The target is a YugN-like family protein from Bacillaceae.

Target sequence: MVFKDSGLAGTQKTFAELEKVMKKLGFTRWTWDYDHATYDMRFDDLDNKQTYYLRVRANCIQGRLESPRAVLKLEDPIMGRHILHHGMDYDAEIPQKFVQTAEQVIGTLKEQLEVA

Starting nanobody (the binder), numbered sequentially along its chain: QVQLVESGGGLVQAGGSLRLSCAASGRTSDIGTVGWFRQAPGKERESVAAILLIFNITHYADSVKGRFTISRDNSKNTVYLQMNSLKPEDTAVYYCAALTRVSISSWEEYEYWGQGTQVTVSS

Co-folded model of the target and the binder:
């Protein structure tokens, strides 16, 4: 699932600015190379043991990670179901309770980035 | 680090109410999520409710929706579980737990735990 109307896609921030906001909001960052940062928030379904992630990806467009002055450009947030070996099924149906939670989190993230 | 202390457990008749408290101390600014869990004898520990503190968003297990309410008091670093319309199957030891990140997670992911408080619901 892609949150196409998030208002986040194309937002540019330095790595220092982005990291401060994402850490404050409780995201976990995964950085596997000098060009991409991935920020995840985990949602377990309390009743059926399925795991979902809200994922915010950012692409380095100037400099290199993890330089605080590197400039990152955000993509629209995505949500998917976790599958074996770090796989993600982005076509899986997402429980509406998690869609609603993700929309509130994304709204707060947008507001925090606007004042950063 | 973080210490959690539950209180408010006890014996109550079916249909009654209890309010559990989870008092946090230590590095409480690092807490992103508080969850309530319960464990009956011979059963697995199960999730009851969670609160995403920064967002003030709550989640409930299907078995307690409409009966239980999780809330917080920021001035006291305390999270509450209001339990209404109690049933004998709600009998368990109740635990609060905390994470330093924002997540809805199973009990295995939680970093800090209280000692537990007994809730007994008689018919």
């Amino acid at each position: 699932m892609v949150f196409k109307d998030s208002g986040l896609a194309g937002t540019q921030k330095t790595f220092a600015e982005l990291e401060k906001v994402m850490k404050k909001l409780g995201f976990t960052r995964w950085t596997w190379d000098y060009d991409h940062a991935t920020y995840d928030m985990r949602f377990d379904d309390l009743d059926n043991k399925q795991t979902y992630y809200l994922r915010v990806r950012a692409n380095c467009i100037q400099g290199r990670l993890e330089s605080p002055r590197a400039v990152l450009k955000l993509e629209d947030p995505i949500m998917g179901r976790h599958i074996l070996h770090h796989g993600m099924d982005y076509d899986a149906e997402i429980p509406q309770k998690f869609v609603q939670t993700a929309e509130q989190v994304i709204g707060t993230l947008k507001e925090q980035l606007e004042v950063a | 680090q973080v210490q959690l202390v539950e209180s408010g457990g006890g014996l109550v008749q079916a249909g009654g109410s209890l309010r559990l408290s989870c008092a946090a101390s230590g590095r409480t600014s690092d807490i992103g999520t508080v969850g309530w869990f319960r464990q009956a004898p011979g059963k697995e520990r199960e999730s009851v409710a969670a609160i995403l503190l920064i967002f003030n968003i709550t989640h409930y297990a299907d078995s307690v929706k409409g009966r239980f309410t999780i809330s917080r008091d920021n001035s006291k670093n305390t999270v509450y579980l209001q339990m209404n319309s109690l049933k004998p199957e709600d009998t368990a030891v109740y635990y609060c737990a905390a994470l330093t990140r924002v997540s809805i997670s199973s009990w295995e992911e939680y970093e800090y735990w209280g000692q537990g408080t007994q809730v007994t619901v008689s018919s």

All structures and effects on binding described here are computed predictions, and none has been measured.

Q: Does T58A cost the starting design any predicted binding?

A: No, it gains some, and the replacement is kept. Neither threonine nor alanine at this CDR2 position makes steady contact with the target. Elsewhere, binder Ser103 trades a hydrogen bond to the backbone of target Arg42 for packing against that residue. The contacts do not explain the gain.

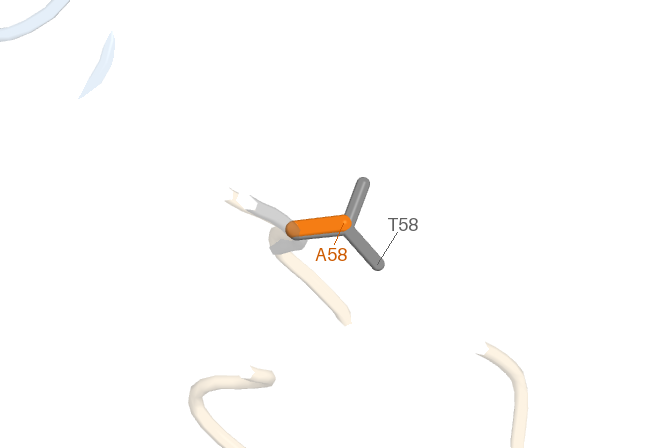
T58A, with no target residue near enough to draw; close-ups show old side chains in gray, new ones in orange and target residues in blue. Only one of the repeated predictions is pictured each time, with dashes for its possible hydrogen bonds; the text counts only contacts that most of the models share.

Q: Is the candidate with G32K and E109Y predicted to bind more strongly or more weakly than the best design so far?

A: Neither; it is about equivalent, so the pair is set aside. In CDR1, the new Lys32 reaches target Lys24, where glycine had no steady contact. In CDR3, Tyr109 replaces glutamate's salt bridge to target Arg42 with a hydrogen bond and still packs there. Binder Phe55 loses touch with target Met41, so gains and losses may cancel.

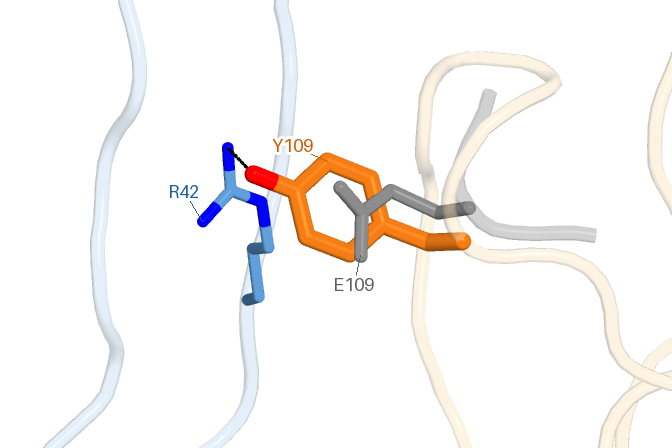
E109Y beside target Arg42.

Q: Does the S106L candidate hold the target more tightly in the model?

A: Seemingly yes, and it becomes the best design so far. This CDR3 position keeps its backbone hydrogen bond to target Asp44, while leucine adds packing against target Asp44, Leu46 and Lys49. Binder Ile104 also gains contact with target Phe98. The longer side chain probably covers surface that serine could not reach.

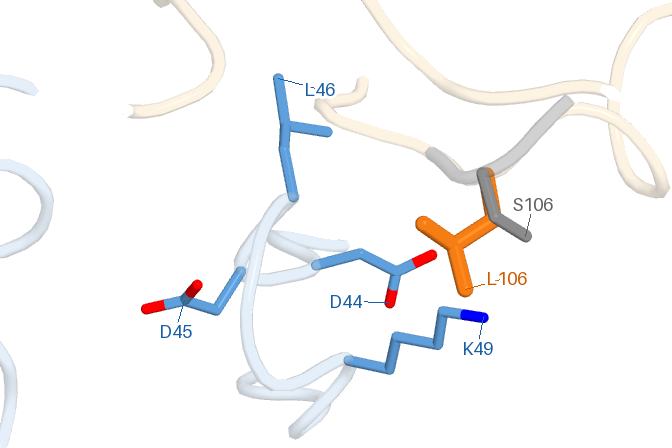
S106L with target Asp44, Asp45, Leu46 and Lys49.

Q: Does S105A raise predicted binding?

A: It doesn't; binding is flat, and serine stays. Ser105 in CDR3 only grazes target Arg42, Asp44 and Leu46, and alanine still brushes the last two. The hydroxyl appears to contribute little.

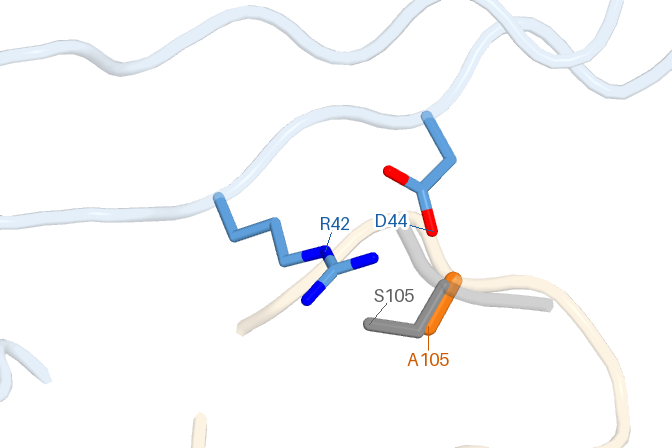
S105A near target Arg42 and Asp44.

Q: Does I104K cost any predicted binding?

A: Yes, a great deal, and it is dropped. Ile104 in CDR3 forms backbone-to-backbone hydrogen bonds with Arg42 and Asp44 on a target strand, and packs against target Phe43, Leu46 and Phe98. With lysine, the binder cannot be placed reliably. Burying a charge among those hydrophobic side chains is the likely problem.

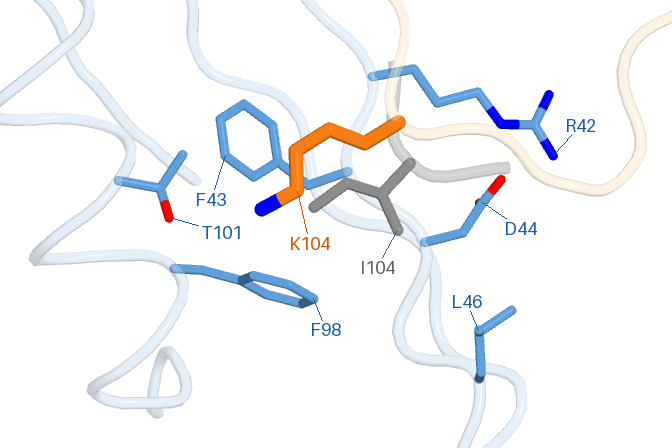
I104K with target Arg42, Phe43, Asp44, Leu46, Phe98 and Thr101.

Q: Do V102S and E109Y together make a stronger or a weaker predicted binder than the best design so far?

A: A stronger one, and both are carried forward. Ser102 in CDR3 keeps valine's backbone hydrogen bond to target Gly26 and its packing on target Gly26 and Met41, and adds a hydrogen bond to the backbone of target Leu25. Tyr109 again exchanges the salt bridge to target Arg42 for a hydrogen bond. Binder Ser103 regains its bond to that arginine's backbone, while packing on target Phe98 and Leu46 thins. This candidate alone cannot divide the credit.

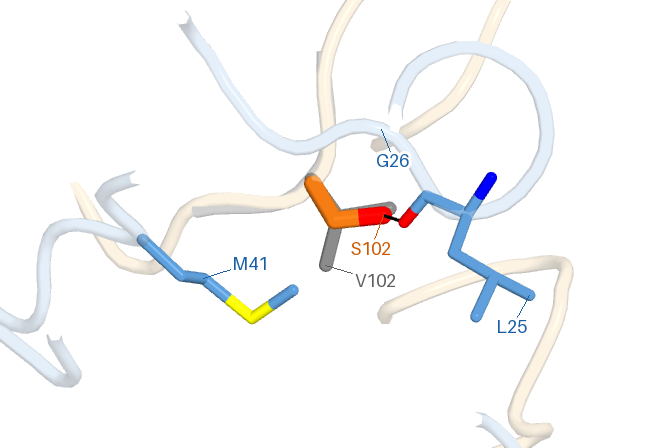
V102S with target Leu25, Gly26 and Met41.

Q: Does F55S tighten the modelled hold on the target?

A: Seemingly not; the grip loosens sharply, so phenylalanine stays. The ring of Phe55 in CDR2 rests against target Leu25, Met41, Val105 and Thr108, a largely hydrophobic patch. Serine makes no steady contact, probably being too small and polar to fill that space.

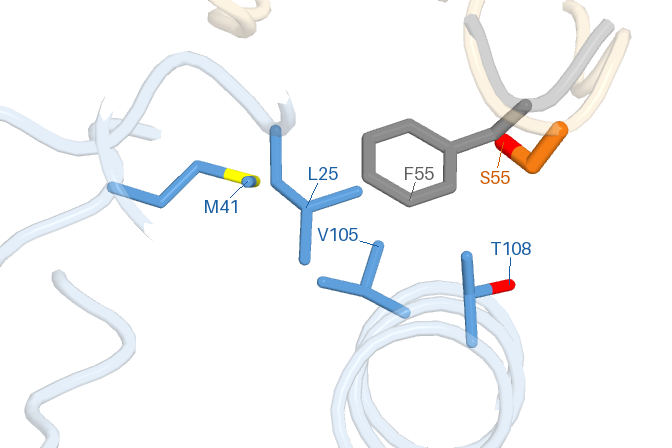
F55S with target Leu25, Met41, Val105 and Thr108.

Q: Does S102D raise predicted binding?

A: It doesn't; it lowers it greatly and is discarded. Serine bonds to the target backbone at Leu25 and Gly26, whereas aspartate leaves no dependable binding arrangement. Its side chain cannot normally donate a hydrogen bond, and its charge may sit badly so near backbone oxygens.

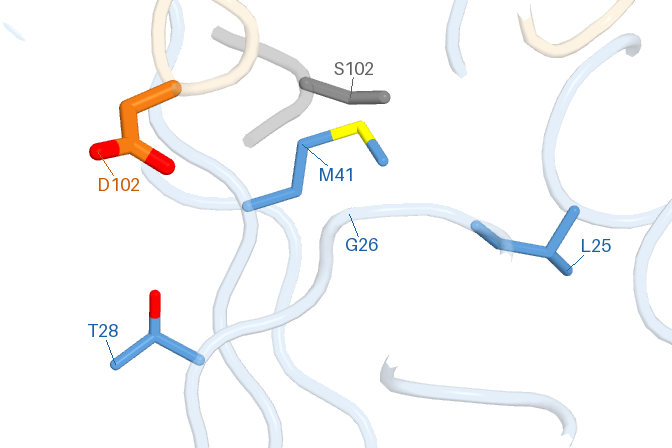
S102D with target Leu25, Gly26, Thr28 and Met41.

Q: Is there a predicted cost to S105V?

A: No cost; binding holds, but without a gain the replacement is not kept. Valine packs against target Arg42 and Asp44, which serine only skims, while binder Ser103 loses its hydrogen bond to target Arg42. With serine, alanine and valine all comparable, this position seems permissive toward small residues.

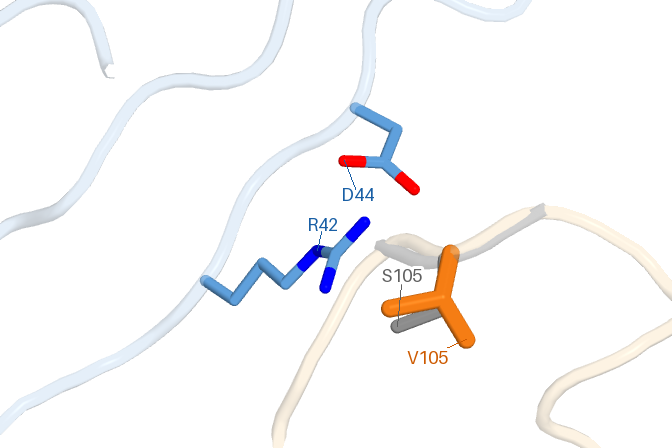
S105V near target Arg42 and Asp44.

Q: Which describes the candidate with F55N and I104L: predicted stronger than the best design so far, or weaker?

A: Much weaker, and neither is kept. Asn55 forms a hydrogen bond to target Thr108 but gives up all the ring's packing. Leu104 retains the backbone bonds and contact with target Phe43, exchanging target Leu46 for Phe98. Given F55S, the missing ring is a plausible cause, though leucine's share is unknown.

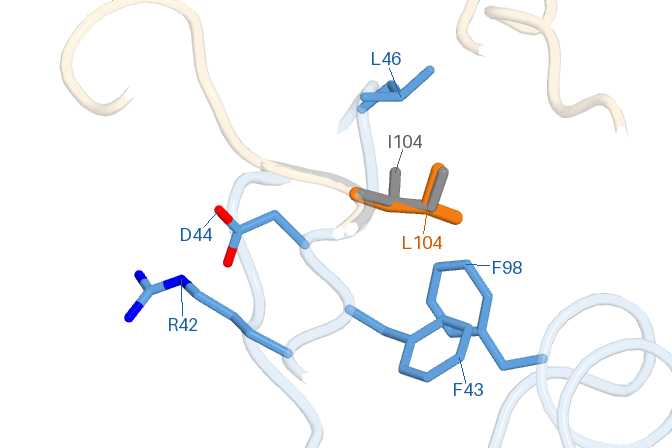
I104L with target Arg42, Phe43, Asp44, Leu46 and Phe98.

Q: Is the R101G candidate expected to hold on more tightly?

A: Seemingly not; its grip stays similar, and arginine remains. Arg101 in CDR3 has only glancing contact with target Gly26 and Thr28, and glycine still grazes Gly26. The long, charged side chain apparently does little at this interface.

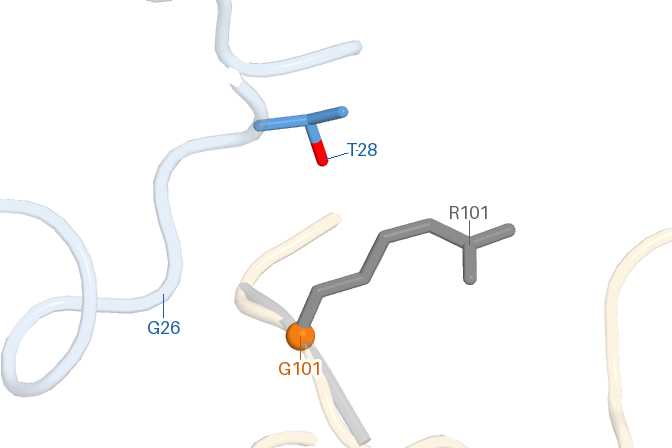
R101G near target Gly26 and Thr28.

Q: Does S102V, which restores the starting residue, raise predicted binding?

A: It doesn't; it lowers it, so serine stays. Valine preserves the contacts with target Gly26 and Met41 but cannot make the side-chain hydrogen bond to target Leu25. Binder Ser103 also loses its bond to target Arg42. Because Tyr109 is still present, this isolates a benefit from Ser102, probably through its hydroxyl.

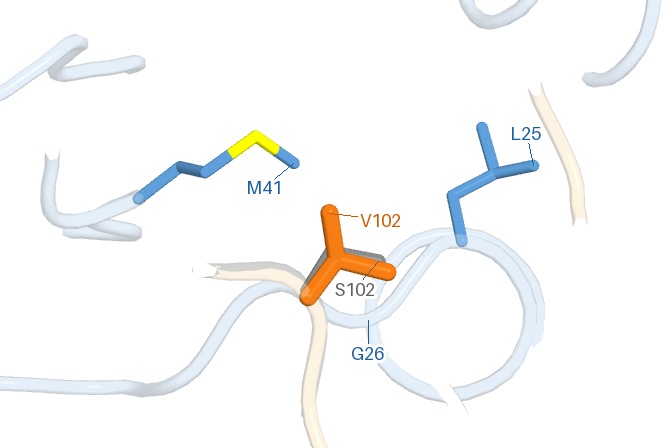
S102V with target Leu25, Gly26 and Met41.

Q: Do S102Y and I104F together cost any predicted binding?

A: Yes, the loss is large, and both are dropped. Tyr102 packs on target Leu25 but forfeits both of serine's hydrogen bonds. Phe104 keeps its backbone bonds and contact with target Phe43 but loses target Leu46, and binder Ile54 comes off target Leu25. The two rings may crowd the interface, but their effects cannot be separated.

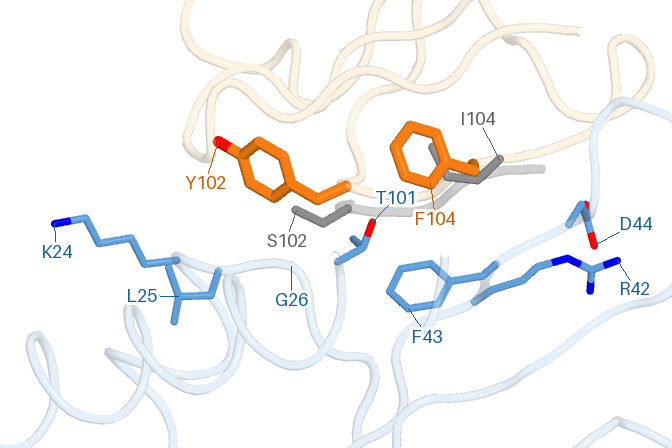
I104F and S102Y with target Lys24, Leu25, Gly26, Arg42, Phe43, Asp44 and Thr101.

Q: Is the F55Y candidate modelled as a stronger or a weaker binder than the best design so far?

A: Neither; it binds equivalently and is not adopted. Tyrosine preserves the packing against target Leu25, Met41, Val105 and Thr108 and adds a hydrogen bond to the Leu25 backbone. The ring seems to be what counts, with the hydroxyl merely tolerated.

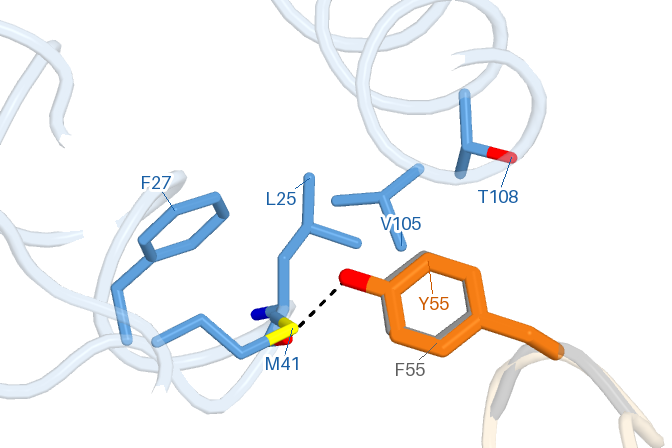
F55Y with target Leu25, Phe27, Met41, Val105 and Thr108.

Q: With S102E and I104L, is the predicted hold any tighter?

A: Seemingly not; it is far looser, and the pair is discarded. The binder shifts, leaving Glu102 just brushing target Lys23 and Leu104 against target Met41. The hydrogen bonds from binder positions 102 to 104 all disappear. The result echoes S102D, though leucine may contribute too.

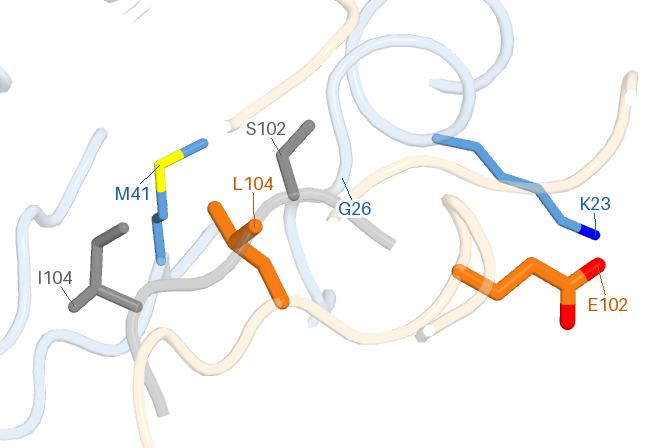
I104L and S102E with target Lys23, Gly26 and Met41, the old binder overlaid on the new pose.

Q: Does L106R raise computed binding?

A: It doesn't; binding is flat, and leucine stays. Arginine keeps the backbone bond and packing at target Asp44, adding a salt bridge there and a hydrogen bond to target Thr51. However, it loses contact with target Lys49 and brings its positive charge near target Arg42, which may offset those gains.

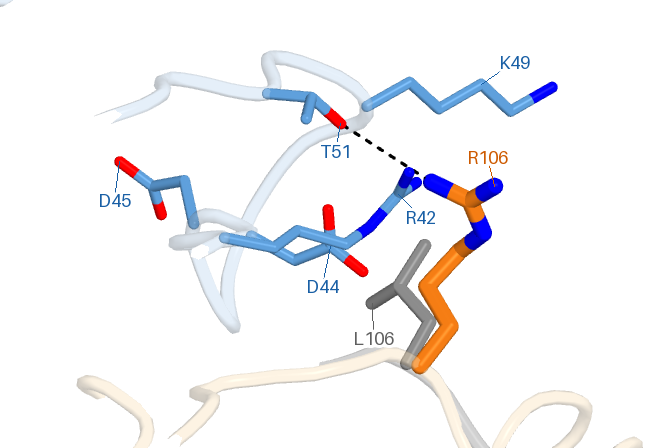
L106R with target Arg42, Asp44, Asp45, Lys49 and Thr51.

Q: Does I54F cost anything in predicted binding?

A: No, binding holds about level, and isoleucine is retained. Ile54 in CDR2 packs against target Leu25, and phenylalanine extends this to target Lys24 and Thr108. There is apparently room for a ring, but touching more residues brings no clear advantage.

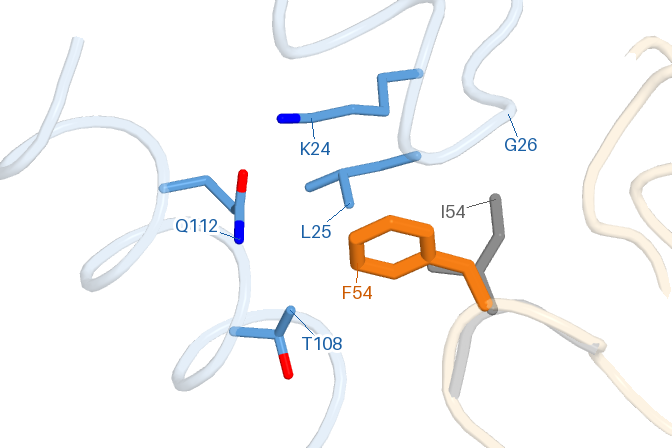
I54F with target Lys24, Leu25, Gly26, Thr108 and Gln112.

Q: Does S102Q make a stronger or a weaker predicted binder than the best design so far?

A: A weaker one, so serine remains. Glutamine still packs against target Gly26 and Met41, but the hydrogen bonds to target Leu25 and Gly26 are lost, as is binder Ser103's bond to target Arg42. Polarity alone seems insufficient; the side chain probably must also be short.

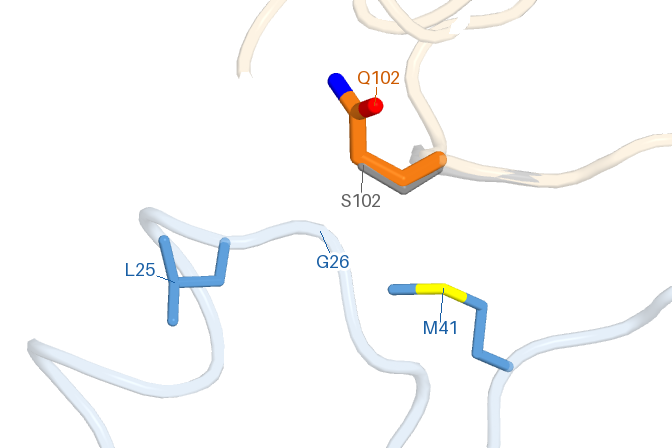
S102Q with target Leu25, Gly26 and Met41.

The best design overall carries T58A, V102S, S106L and E109Y. It is predicted to bind far better than the starting nanobody, with a confidently modelled interface.

Its sequence: QVQLVESGGGLVQAGGSLRLSCAASGRTSDIGTVGWFRQAPGKERESVAAILLIFNIAHYADSVKGRFTISRDNSKNTVYLQMNSLKPEDTAVYYCAALTRSSISLWEYYEYWGQGTQVTVSS

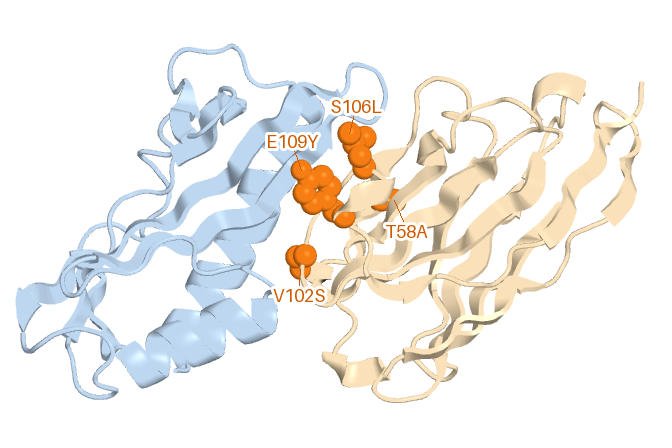
The whole final complex, with the target in pale blue, the binder in pale orange and side chains that differ from the start as orange spheres.

The predictions favor a binder whose CDR3 pairs with the target strand at Arg42 to Asp44, while CDR2 covers the neighboring helices. They favor two hydrophobic anchors: an aromatic ring at binder position 55, against target Leu25, Met41, Val105 and Thr108, and isoleucine at 104, against target Phe43 and Leu46. At binder position 102 they prefer serine, a small hydrogen-bond donor that reaches the target backbone at Leu25. At 106 they prefer a longer side chain lying against target Asp44, with leucine and arginine comparable.

Binder Ala58 helps for reasons the contacts do not reveal, Tyr109 has no demonstrated benefit of its own, and positions 54, 101 and 105 tolerate the replacements tried. The predictions argue against small polar residues at 55, lysine at 104, and acidic or long side chains at 102. Leucine and phenylalanine at 104 appear only in pairs with much weaker predicted binding, so their individual effects remain unknown.